# Refining a minibinder against the GspE N-terminal domain

The target is the type II secretion system protein GspE N-terminal domain-containing protein from Clostridium.

Target sequence: MNKFNKKRLGDLLVESGKITENQLTKELERQRITGIKLGELLVKDNILTEDDIIDVLEYQLGVQRVYLDMIRLDKKAVRSIPQNLAEKYTLIAIGYDEDKIKVAMVDPLNVFAIDDVYISTGKQVIPFIESKASIKAAIDKYYSSENVEKAAEELSK

Starting binder sequence: FKLSRENAPGLAWALVDSDDPEEWREVIRQLKEYFKKKPKVAASFINILKSLEETAKELEEEAKQ

The two are predicted to dock like this:
């Protein structure tokens, strides 16, 4: 007797109504044939979006998602992380919470990214998750302002 | 699996698809080994570790059924 586990990715997606049981069965067969992981297949087949996978990651990791296009980032916090580090790890600071720094990351499990941010800022990181595309757009937006400020400082000397 | 600067990018995305509790437990074990050396990094992961352990436990329970 075939039972789907309610805690597996596929079962959670069926329970939440993002896919049907028939879609799950079909994609599990494709996974068996191809060796490609279920979540990757569902995105490749345009059944799910990256946002749908991030919702699962929020649940499994216990992190909150931030929507960078809906908030204004704290420019001081952004500047505390060098642009090359933000680009290397695909992350951007959001702001401060007391003596901690809030950071949007594509992968909050990247311990080396969090360690390097701590070294750069002296602050404990509060990790948030966000899409790669949104983080890259925010980096372009907020670090472009930094370049203009640098040029202005040079002229004022 | 060995936790390294080369393997850490994309780890959450690789793990989200796994319904094998042993993969989850191995990631948890290696994160804890890293935290022994880096207690300030560990503080950033308190909630994440708790959630990873809860998920691994749920996967283990479902494997018994």
């Amino acid at each position: 007797m075939n039972k789907f586990n309610k805690k597996r990715l596929g079962d959670l997606l069926v329970e939440s109504g993002k896919i049907t049981e028939n879609q799950l069965t079909k994609e599990l067969e494709r996974q068996r044939i191809t060796g490609i992981k279920l979540g990757e297949l569902l995105v490749k087949d345009n059944i799910l979006t990256e946002d749908d996978i991030i919702d699962v990651l929020e649940y499994q990791l216990g992190v909150q998602r931030v929507y960078l296009d809906m908030i204004r980032l704290d420019k001081k916090a952004v500047r505390s992380i060098p642009q090359n580090l933000a680009e290397k790890y695909t992350l951007i600071a959001i702001g401060y919470d007391e003596d901690k720094i809030k950071v949007a990351m594509v992968d909050p499990l990247n311990v080396f990214a969090i360690d390097d941010v701590y070294i750069s800022t002296g602050k404990q990181v509060i990790p948030f998750i966000e899409s790669k595309a949104s983080i890259k757009a925010a980096i372009d937006k907020y670090y472009s302002s930094e370049n203009v400020e640098k040029a202005a400082e040079e002229l004022s000397k | 699996f060995k936790l390294s600067r080369e393997n850490a990018p994309g780890l959450a995305w690789a793990l989200v698809d796994s319904d094998d509790p042993e993969e989850w437990r191995e990631v948890i074990r290696q994160l804890k080994e890293y935290f022994k050396k880096k207690p300030k990094v560990a503080a950033s992961f308190i909630n994440i570790l708790k959630s990873l352990e809860e998920t691994a436990k749920e996967l283990e329970e479902e494997a018994k059924q």

All structures and binding effects here are computed predictions that would need confirming by experiment.

## Step 1: A8L+K40R+I48L

Problem: Binder Ala8 rests on target Asn110 and Phe112, Lys40 on target Tyr118, and Ile48 on target Val63 and Pro108. Is A8L+K40R+I48L likely to make the binder stickier?

Solution: No, likely less sticky, so the starting design remains the parent sequence. Arg40 adds a hydrogen bond to Tyr118, and Leu48 trades Pro108 for target Leu61 and Leu109. Leu8 loses steady contact, perhaps because leucine is too big for alanine's spot.

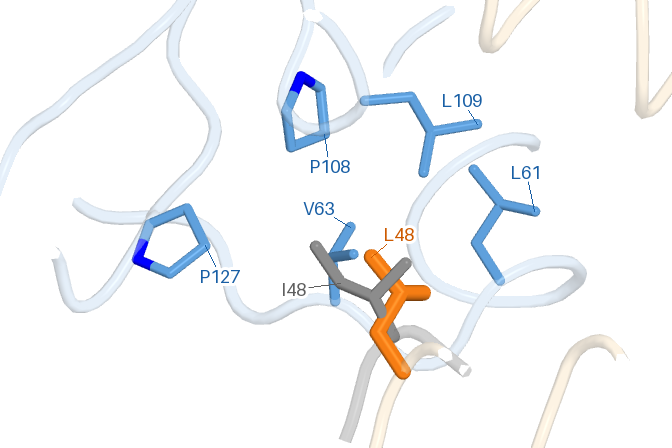
I48L near target Leu61, Val63 and Pro108, with the old side chain gray, the new one orange and target residues blue. In every panel, a dashed line is a polar contact in that particular model; the discussion ignores those that don't recur across predictions.

## Step 2: L11Q+S44E

Problem: Binder Leu11, in helix 1, touches target Leu109 and hydrogen-bonds through its backbone to Asp107. Ser44, in helix 3, bonds to the target's Val125 backbone. How does binding shift, if at all, with L11Q+S44E?

Solution: Predicted binding shifts downward, and both mutations are dropped. Gln11 keeps the backbone bond but loses Leu109, while Glu44 exchanges its hydrogen bond for a salt bridge to target Lys100. That charge pair apparently cannot repay the losses.

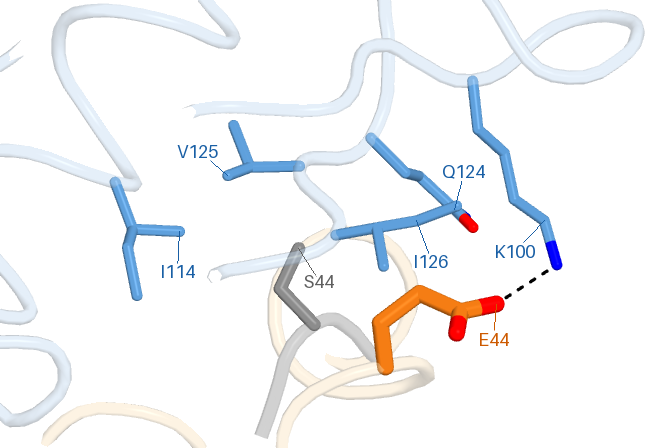
S44E beside target Lys100, Val125 and Ile126.

## Step 3: S44V+L52Y

Problem: Binder Ser44 bonds to target Val125, while Leu52, further along helix 3, only grazes target Gln60, Leu61 and Leu109. How does S44V+L52Y compare with the parent sequence?

Solution: It probably underperforms by a wide margin and is discarded. No reliable bound structure emerges, so there are no contacts to read. Tyrosine may be too bulky here, but either mutation could be responsible.

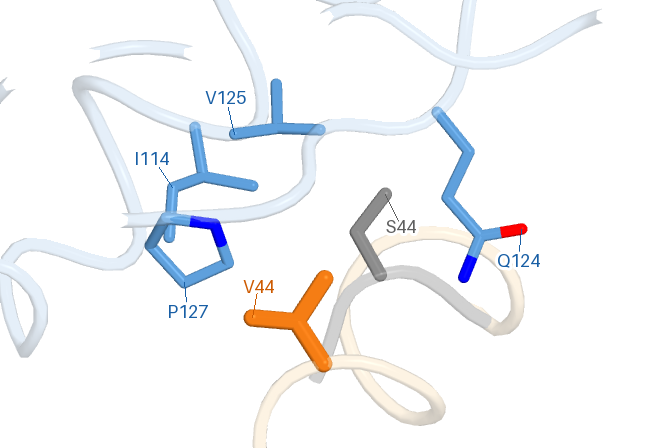
S44V with target Ile114, Gln124, Val125 and Pro127.

## Step 4: R5N+A12E+E62M

Problem: Binder Arg5 contacts target Tyr89 and Phe112 and salt-bridges to Asp116. Ala12 meets target Asp107 and Leu109, and Glu62 touches target Lys6. Should we expect R5N+A12E+E62M to leave binding intact, or change it?

Solution: Expect a change for the worse, so the parent sequence stays. The binder shifts, Asn5 and Glu12 lose steady contact, and Met62 only brushes the target. Losing arginine's network and placing an acid near Asp107 are both plausible causes.

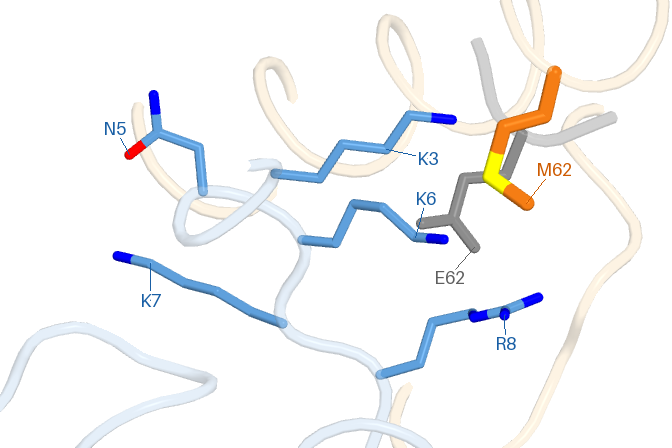
E62M near target Lys3, Lys6 and Arg8.

## Step 5: D19Q+Q65I

Problem: Asp19, in a binder loop, lies against target Arg8, and the binder's terminal Gln65 has no lasting contact. What's the binding verdict on D19Q+Q65I?

Solution: Indifferent: no real change is predicted, and neither is kept. Gln19 adds a hydrogen bond to target Gln60, and Ile65 skims target Met1. Binder Trp13 and Asp17 each lose a bond to the target backbone, possibly cancelling the gain.

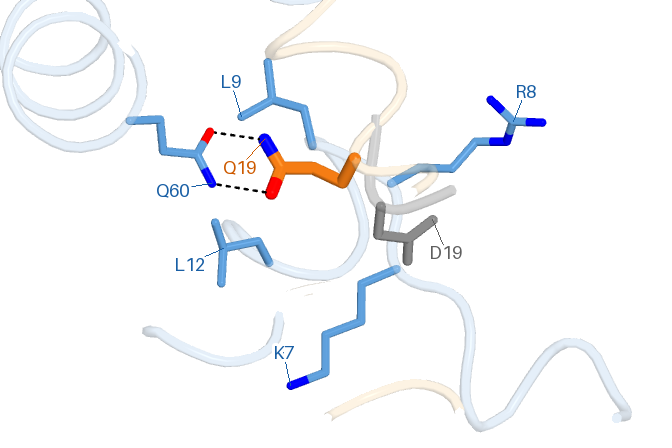
D19Q near target Arg8 and Gln60, with the old binder laid onto the new pose.

## Step 6: D17G+V41F

Problem: Binder Asp17 touches target Lys37 and bonds to the backbone of Leu38 and Gly39. Binder Val41 sits on target Asp115. Is D17G+V41F likely to make the binder stickier?

Solution: No, likely unchanged, and the parent sequence stands. Gly17 gives up the loop's hydrogen bonds, while Phe41 reaches target Tyr118 as well as Asp115. The added aromatic packing may offset the loss.

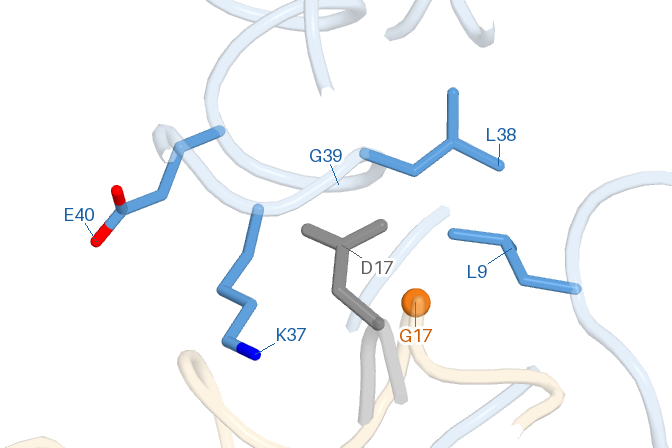
D17G beside target Lys37, Leu38 and Gly39.

## Step 7: K40S+S44G+E62R

Problem: Along binder helix 3, Lys40, Ser44 and Glu62 meet target Tyr118, Val125 and Lys6, respectively. Does binding shift with K40S+S44G+E62R?

Solution: It doesn't shift in the prediction, so none carries forward. Ser40 still touches Tyr118, and Gly44 loses serine's hydrogen bond, suggesting that bond is dispensable. Arg62 pairs with target Asp11 but approaches target Arg8, so attraction and repulsion may balance.

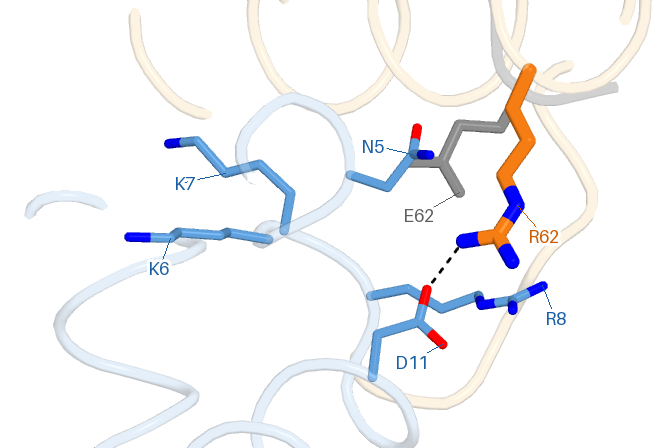
E62R among target Asn5, Arg8 and Asp11.

## Step 8: L11Q+F45L

Problem: Binder Leu11 and Phe45 share target Leu109, and Phe45 also covers target Val111 and Ile114. How does L11Q+F45L measure up to the parent sequence?

Solution: It probably matches the parent sequence, which stays. Gln11 retains only its backbone bond to target Asp107, and Leu45 only Ile114. Binder Val41 now reaches Val111 and Ile114, perhaps compensating. Tolerance of L11Q here casts suspicion on S44E in step 2, without isolating it.

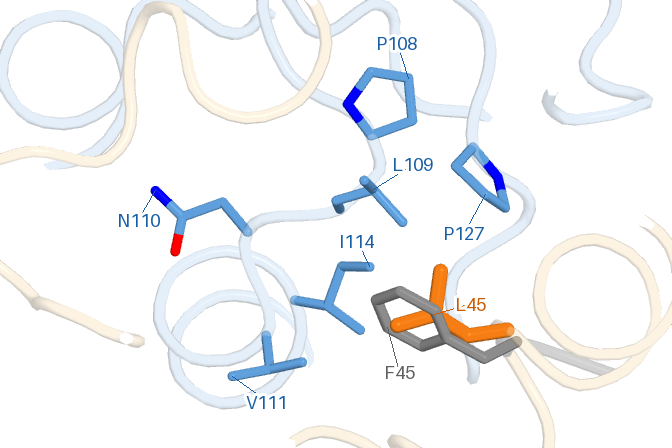
F45L over target Leu109, Val111 and Ile114.

## Step 9: Y34F+K40A

Problem: Tyr34, in binder helix 2, lies on target Val111 and Phe112 and hydrogen-bonds to Asp115. Binder Lys40 leans on target Tyr118. Should we expect Y34F+K40A to preserve binding or change it?

Solution: Expect a change for the better, and this becomes the parent sequence. Phe34 loses the hydrogen bond but keeps its packing, Ala40 still meets Tyr118, and binder Val41 gains target Val111 and Ile114. Trimming polar groups may let the binder settle onto this hydrophobic patch, though neither mutation can be credited alone.

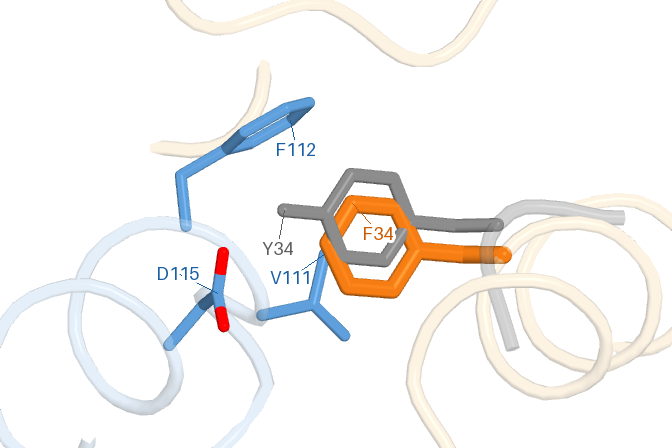
Y34F facing target Val111, Phe112 and Asp115.

## Step 10: A12V+L52K

Problem: Binder Ala12 nestles against target Leu109, its backbone bonded to Asp107. Binder Leu52 lightly touches target Gln60, Leu61 and Leu109. What's the verdict on A12V+L52K?

Solution: Unfavorable: much weaker predicted binding, and both are dropped. The binder cannot be placed with confidence, so contacts offer no explanation. Branched valine might crowd the approach to Asp107, or lysine might put a charge in greasy surroundings.

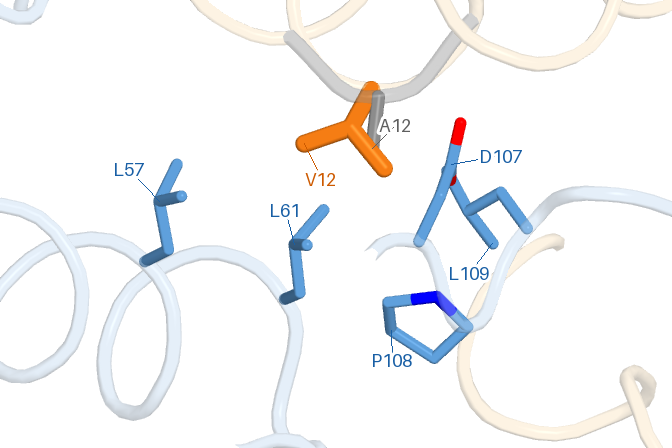
A12V near target Leu57, Asp107 and Leu109.

## Step 11: S44K+T55I

Problem: Binder Ser44 hydrogen-bonds to the target's Val125 backbone, and Thr55 to target Lys7. Is S44K+T55I likely to give a stickier binder?

Solution: No, likely unchanged, so neither is kept. Lys44 lies along target Lys100 and Ile126, and Ile55 against target Lys7 and Gln60. New packing seems to substitute for the lost hydrogen bonds.

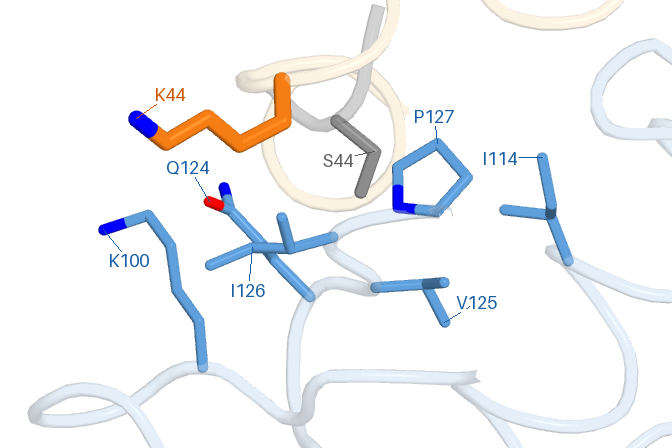
S44K beside target Lys100, Val125 and Ile126.

## Step 12: P9A+S51N

Problem: Pro9, in binder helix 1, skims target Asp107 and Asn110, while Ser51, in helix 3, touches target Leu61. How does binding shift, if at all, with P9A+S51N?

Solution: Predicted binding shifts upward, giving a new parent sequence. Both new residues keep their predecessors' partners, so local contacts don't explain the gain. Elsewhere, binder Glu58 leaves target Lys7 for a salt bridge with Arg8, which may contribute.

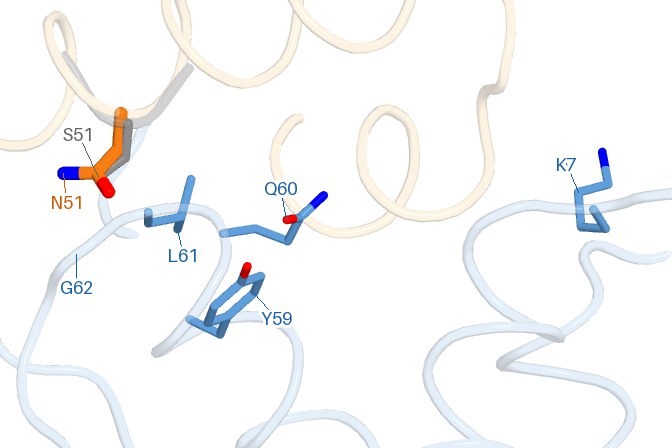
S51N near target Lys7, Leu61 and Gly62.

## Step 13: V16I+A40R+N51S

Problem: Binder Val16, Ala40 and Asn51 rest on target Leu57, Tyr118 and Leu61, respectively. How does V16I+A40R+N51S fare against the parent sequence?

Solution: It probably performs about equally and is set aside. All three positions keep their partners, and the longer Ile16 also reaches target Gln60. Restoring serine has no evident cost in this company, hinting that Asn51 is not essential.

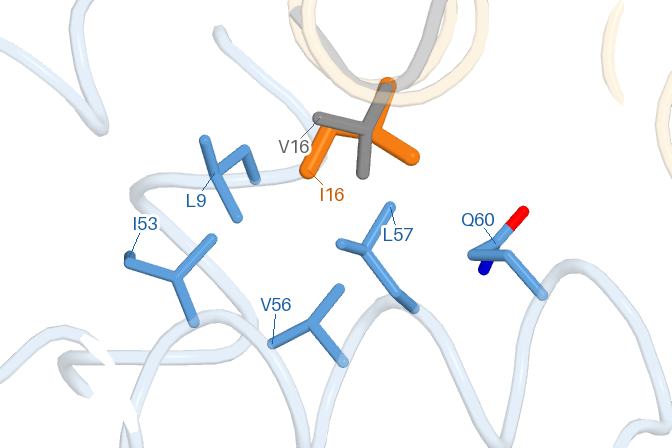
V16I against target Ile53, Leu57 and Gln60.

## Step 14: R5S+E58A

Problem: Binder Arg5 pairs with target Asp116, contacts Tyr89 and Phe112, and sits near the target's like-charged Lys88. Binder Glu58 pairs with target Arg8. Should we expect R5S+E58A to leave binding intact, or alter it?

Solution: Expect it to stay intact, and the parent sequence is retained. Ser5 keeps only Phe112, and Ala58 has no stable partner. These salt bridges may be worth little, as is common where water competes, and removing arginine may also ease repulsion from Lys88.

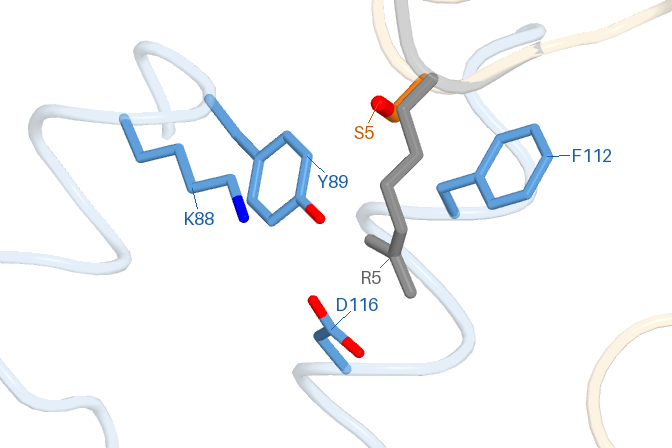
R5S with target Lys88, Tyr89, Phe112 and Asp116.

## Step 15: S4T+F45M+T55V

Problem: Binder Phe45 covers target Pro108, Leu109, Val111 and Ile114. Binder Ser4 only grazes target Phe112, as Thr55 does target Arg8 and Gln60. What's the verdict on S4T+F45M+T55V?

Solution: Favorable: stronger predicted binding, and all three join the parent sequence. Thr4 remains peripheral, Met45 holds Leu109, Val111 and Ile114, and Val55 settles against target Lys7 and Gln60. Binder Trp13 regains target Ile54 and a bond to the Val106 backbone. Flexible methionine and nonpolar valine may improve the overall fit, but their effects cannot be separated.

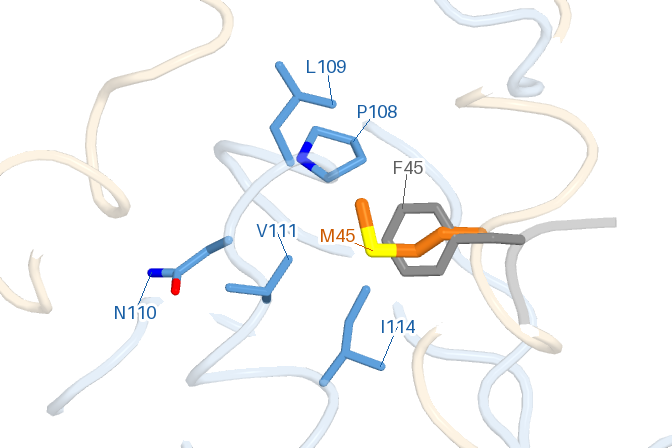
F45M over target Leu109, Val111 and Ile114.

## Step 16: S44A+E58D+E62K

Problem: Binder Ser44 bonds to target Val125, Glu58 touches target Asn5 and Lys7, and Glu62 pairs with target Arg8 near Asp11. Is S44A+E58D+E62K likely to add stickiness?

Solution: No, binding is likely unchanged, and none is adopted. Ala44 touches Val125 without the bond, Asp58 hardly reaches the target, and Lys62 meets Asn5 close to the like-charged Arg8. This end of helix 3 appears forgiving about charge.

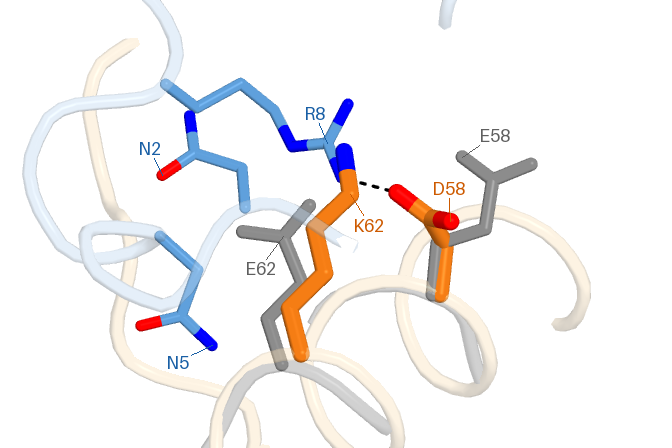
E62K and E58D near target Asn2, Asn5 and Arg8, with the old binder laid onto the new pose.

## Step 17: Q30E+I46K

Problem: Neither Gln30, in binder helix 2, nor Ile46, in helix 3, makes lasting contact with the target. Does Q30E+I46K shift binding?

Solution: No shift is predicted, and the parent sequence stands. Binder Asn47 gains a bond to the target's Gly62 backbone, but both new charges stay off the interface, which probably explains their lack of effect.

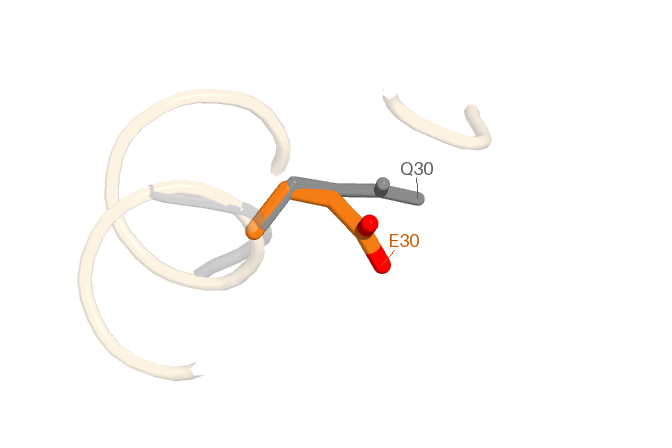
Q30E, with no target residue close enough to draw.

## Step 18: L15F+A43I

Problem: Leu15, in binder helix 1, brushes target Leu109. Binder Ala43 touches target Gln124 and bonds to it through its own backbone. How does L15F+A43I compare with the parent sequence?

Solution: It probably underperforms and is dropped. Phe15 finds no steady target partner, and Ile43 touches Gln124 without the hydrogen bond. Extra bulk at either site may disturb how the helices sit.

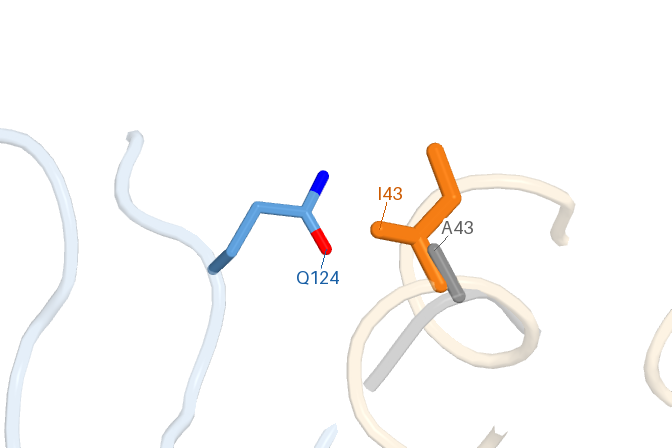
A43I beside target Gln124.

## Step 19: A9G+A40E

Problem: Binder Ala9 makes glancing contact with target Asp107 and Asn110, and Ala40 rests on target Tyr118. Should we expect A9G+A40E to leave binding intact, or change it?

Solution: Expect it to remain intact, with neither mutation kept. Gly9 stays marginal, and Glu40 holds Tyr118 despite nearing the target's like-charged Asp115. The tyrosine contact seems to ask little of the side chain.

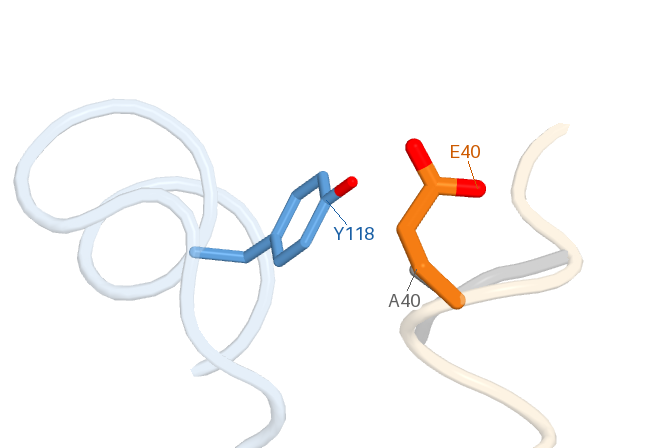
A40E next to target Tyr118.

## What this target wants from a binder

The best design comes from step 15 and carries S4T+P9A+Y34F+K40A+F45M+S51N+T55V. It is predicted to bind far better than the start, with a confidently modelled interface.

Final binder sequence: FKLTRENAAGLAWALVDSDDPEEWREVIRQLKEFFKKKPAVAASMINILKNLEEVAKELEEEAKQ

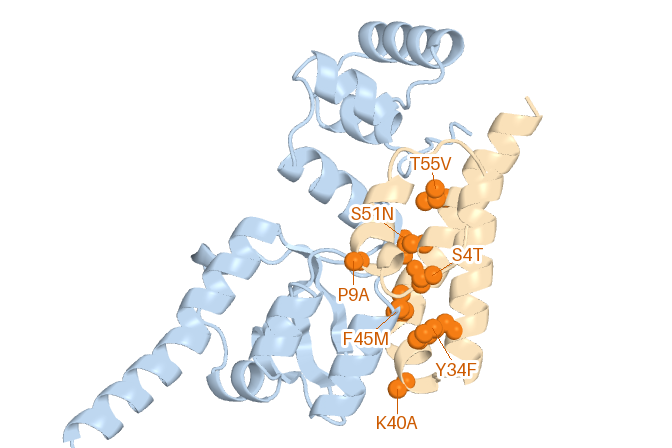
The final complex, with the target pale blue, the binder pale orange and side chains that differ from the start as orange spheres.

The predictions favor nonpolar cover for the target's hydrophobic patch of Pro108, Leu109, Val111, Phe112 and Ile114, supplied by binder Phe34, Val41, Met45 and Ile48. In helix 1, the large Trp13 and compact Val16 lie on the target helix around Ile53 and Leu57, while the backbone at binder positions 11 and 12 bonds to target Asp107. Trp13 is never mutated, so its importance is inferred from contacts alone.

They also favor keeping small alanines at binder positions 8, 12 and 43, and leucine at 52. Every variant that enlarges those alanines fares worse, and both that replace Leu52, with tyrosine or lysine, fare far worse, although other mutations always come along.

Binder position 44 accepts serine, glycine, alanine or lysine, while glutamate and valine appear only in poorer designs. Positions 40, 58 and 62 tolerate varied side chains, and peripheral salt bridges bring no consistent reward. Overall, the predictions favor a close hydrophobic fit that avoids added bulk or charge where the binder's backbone bonds to the target.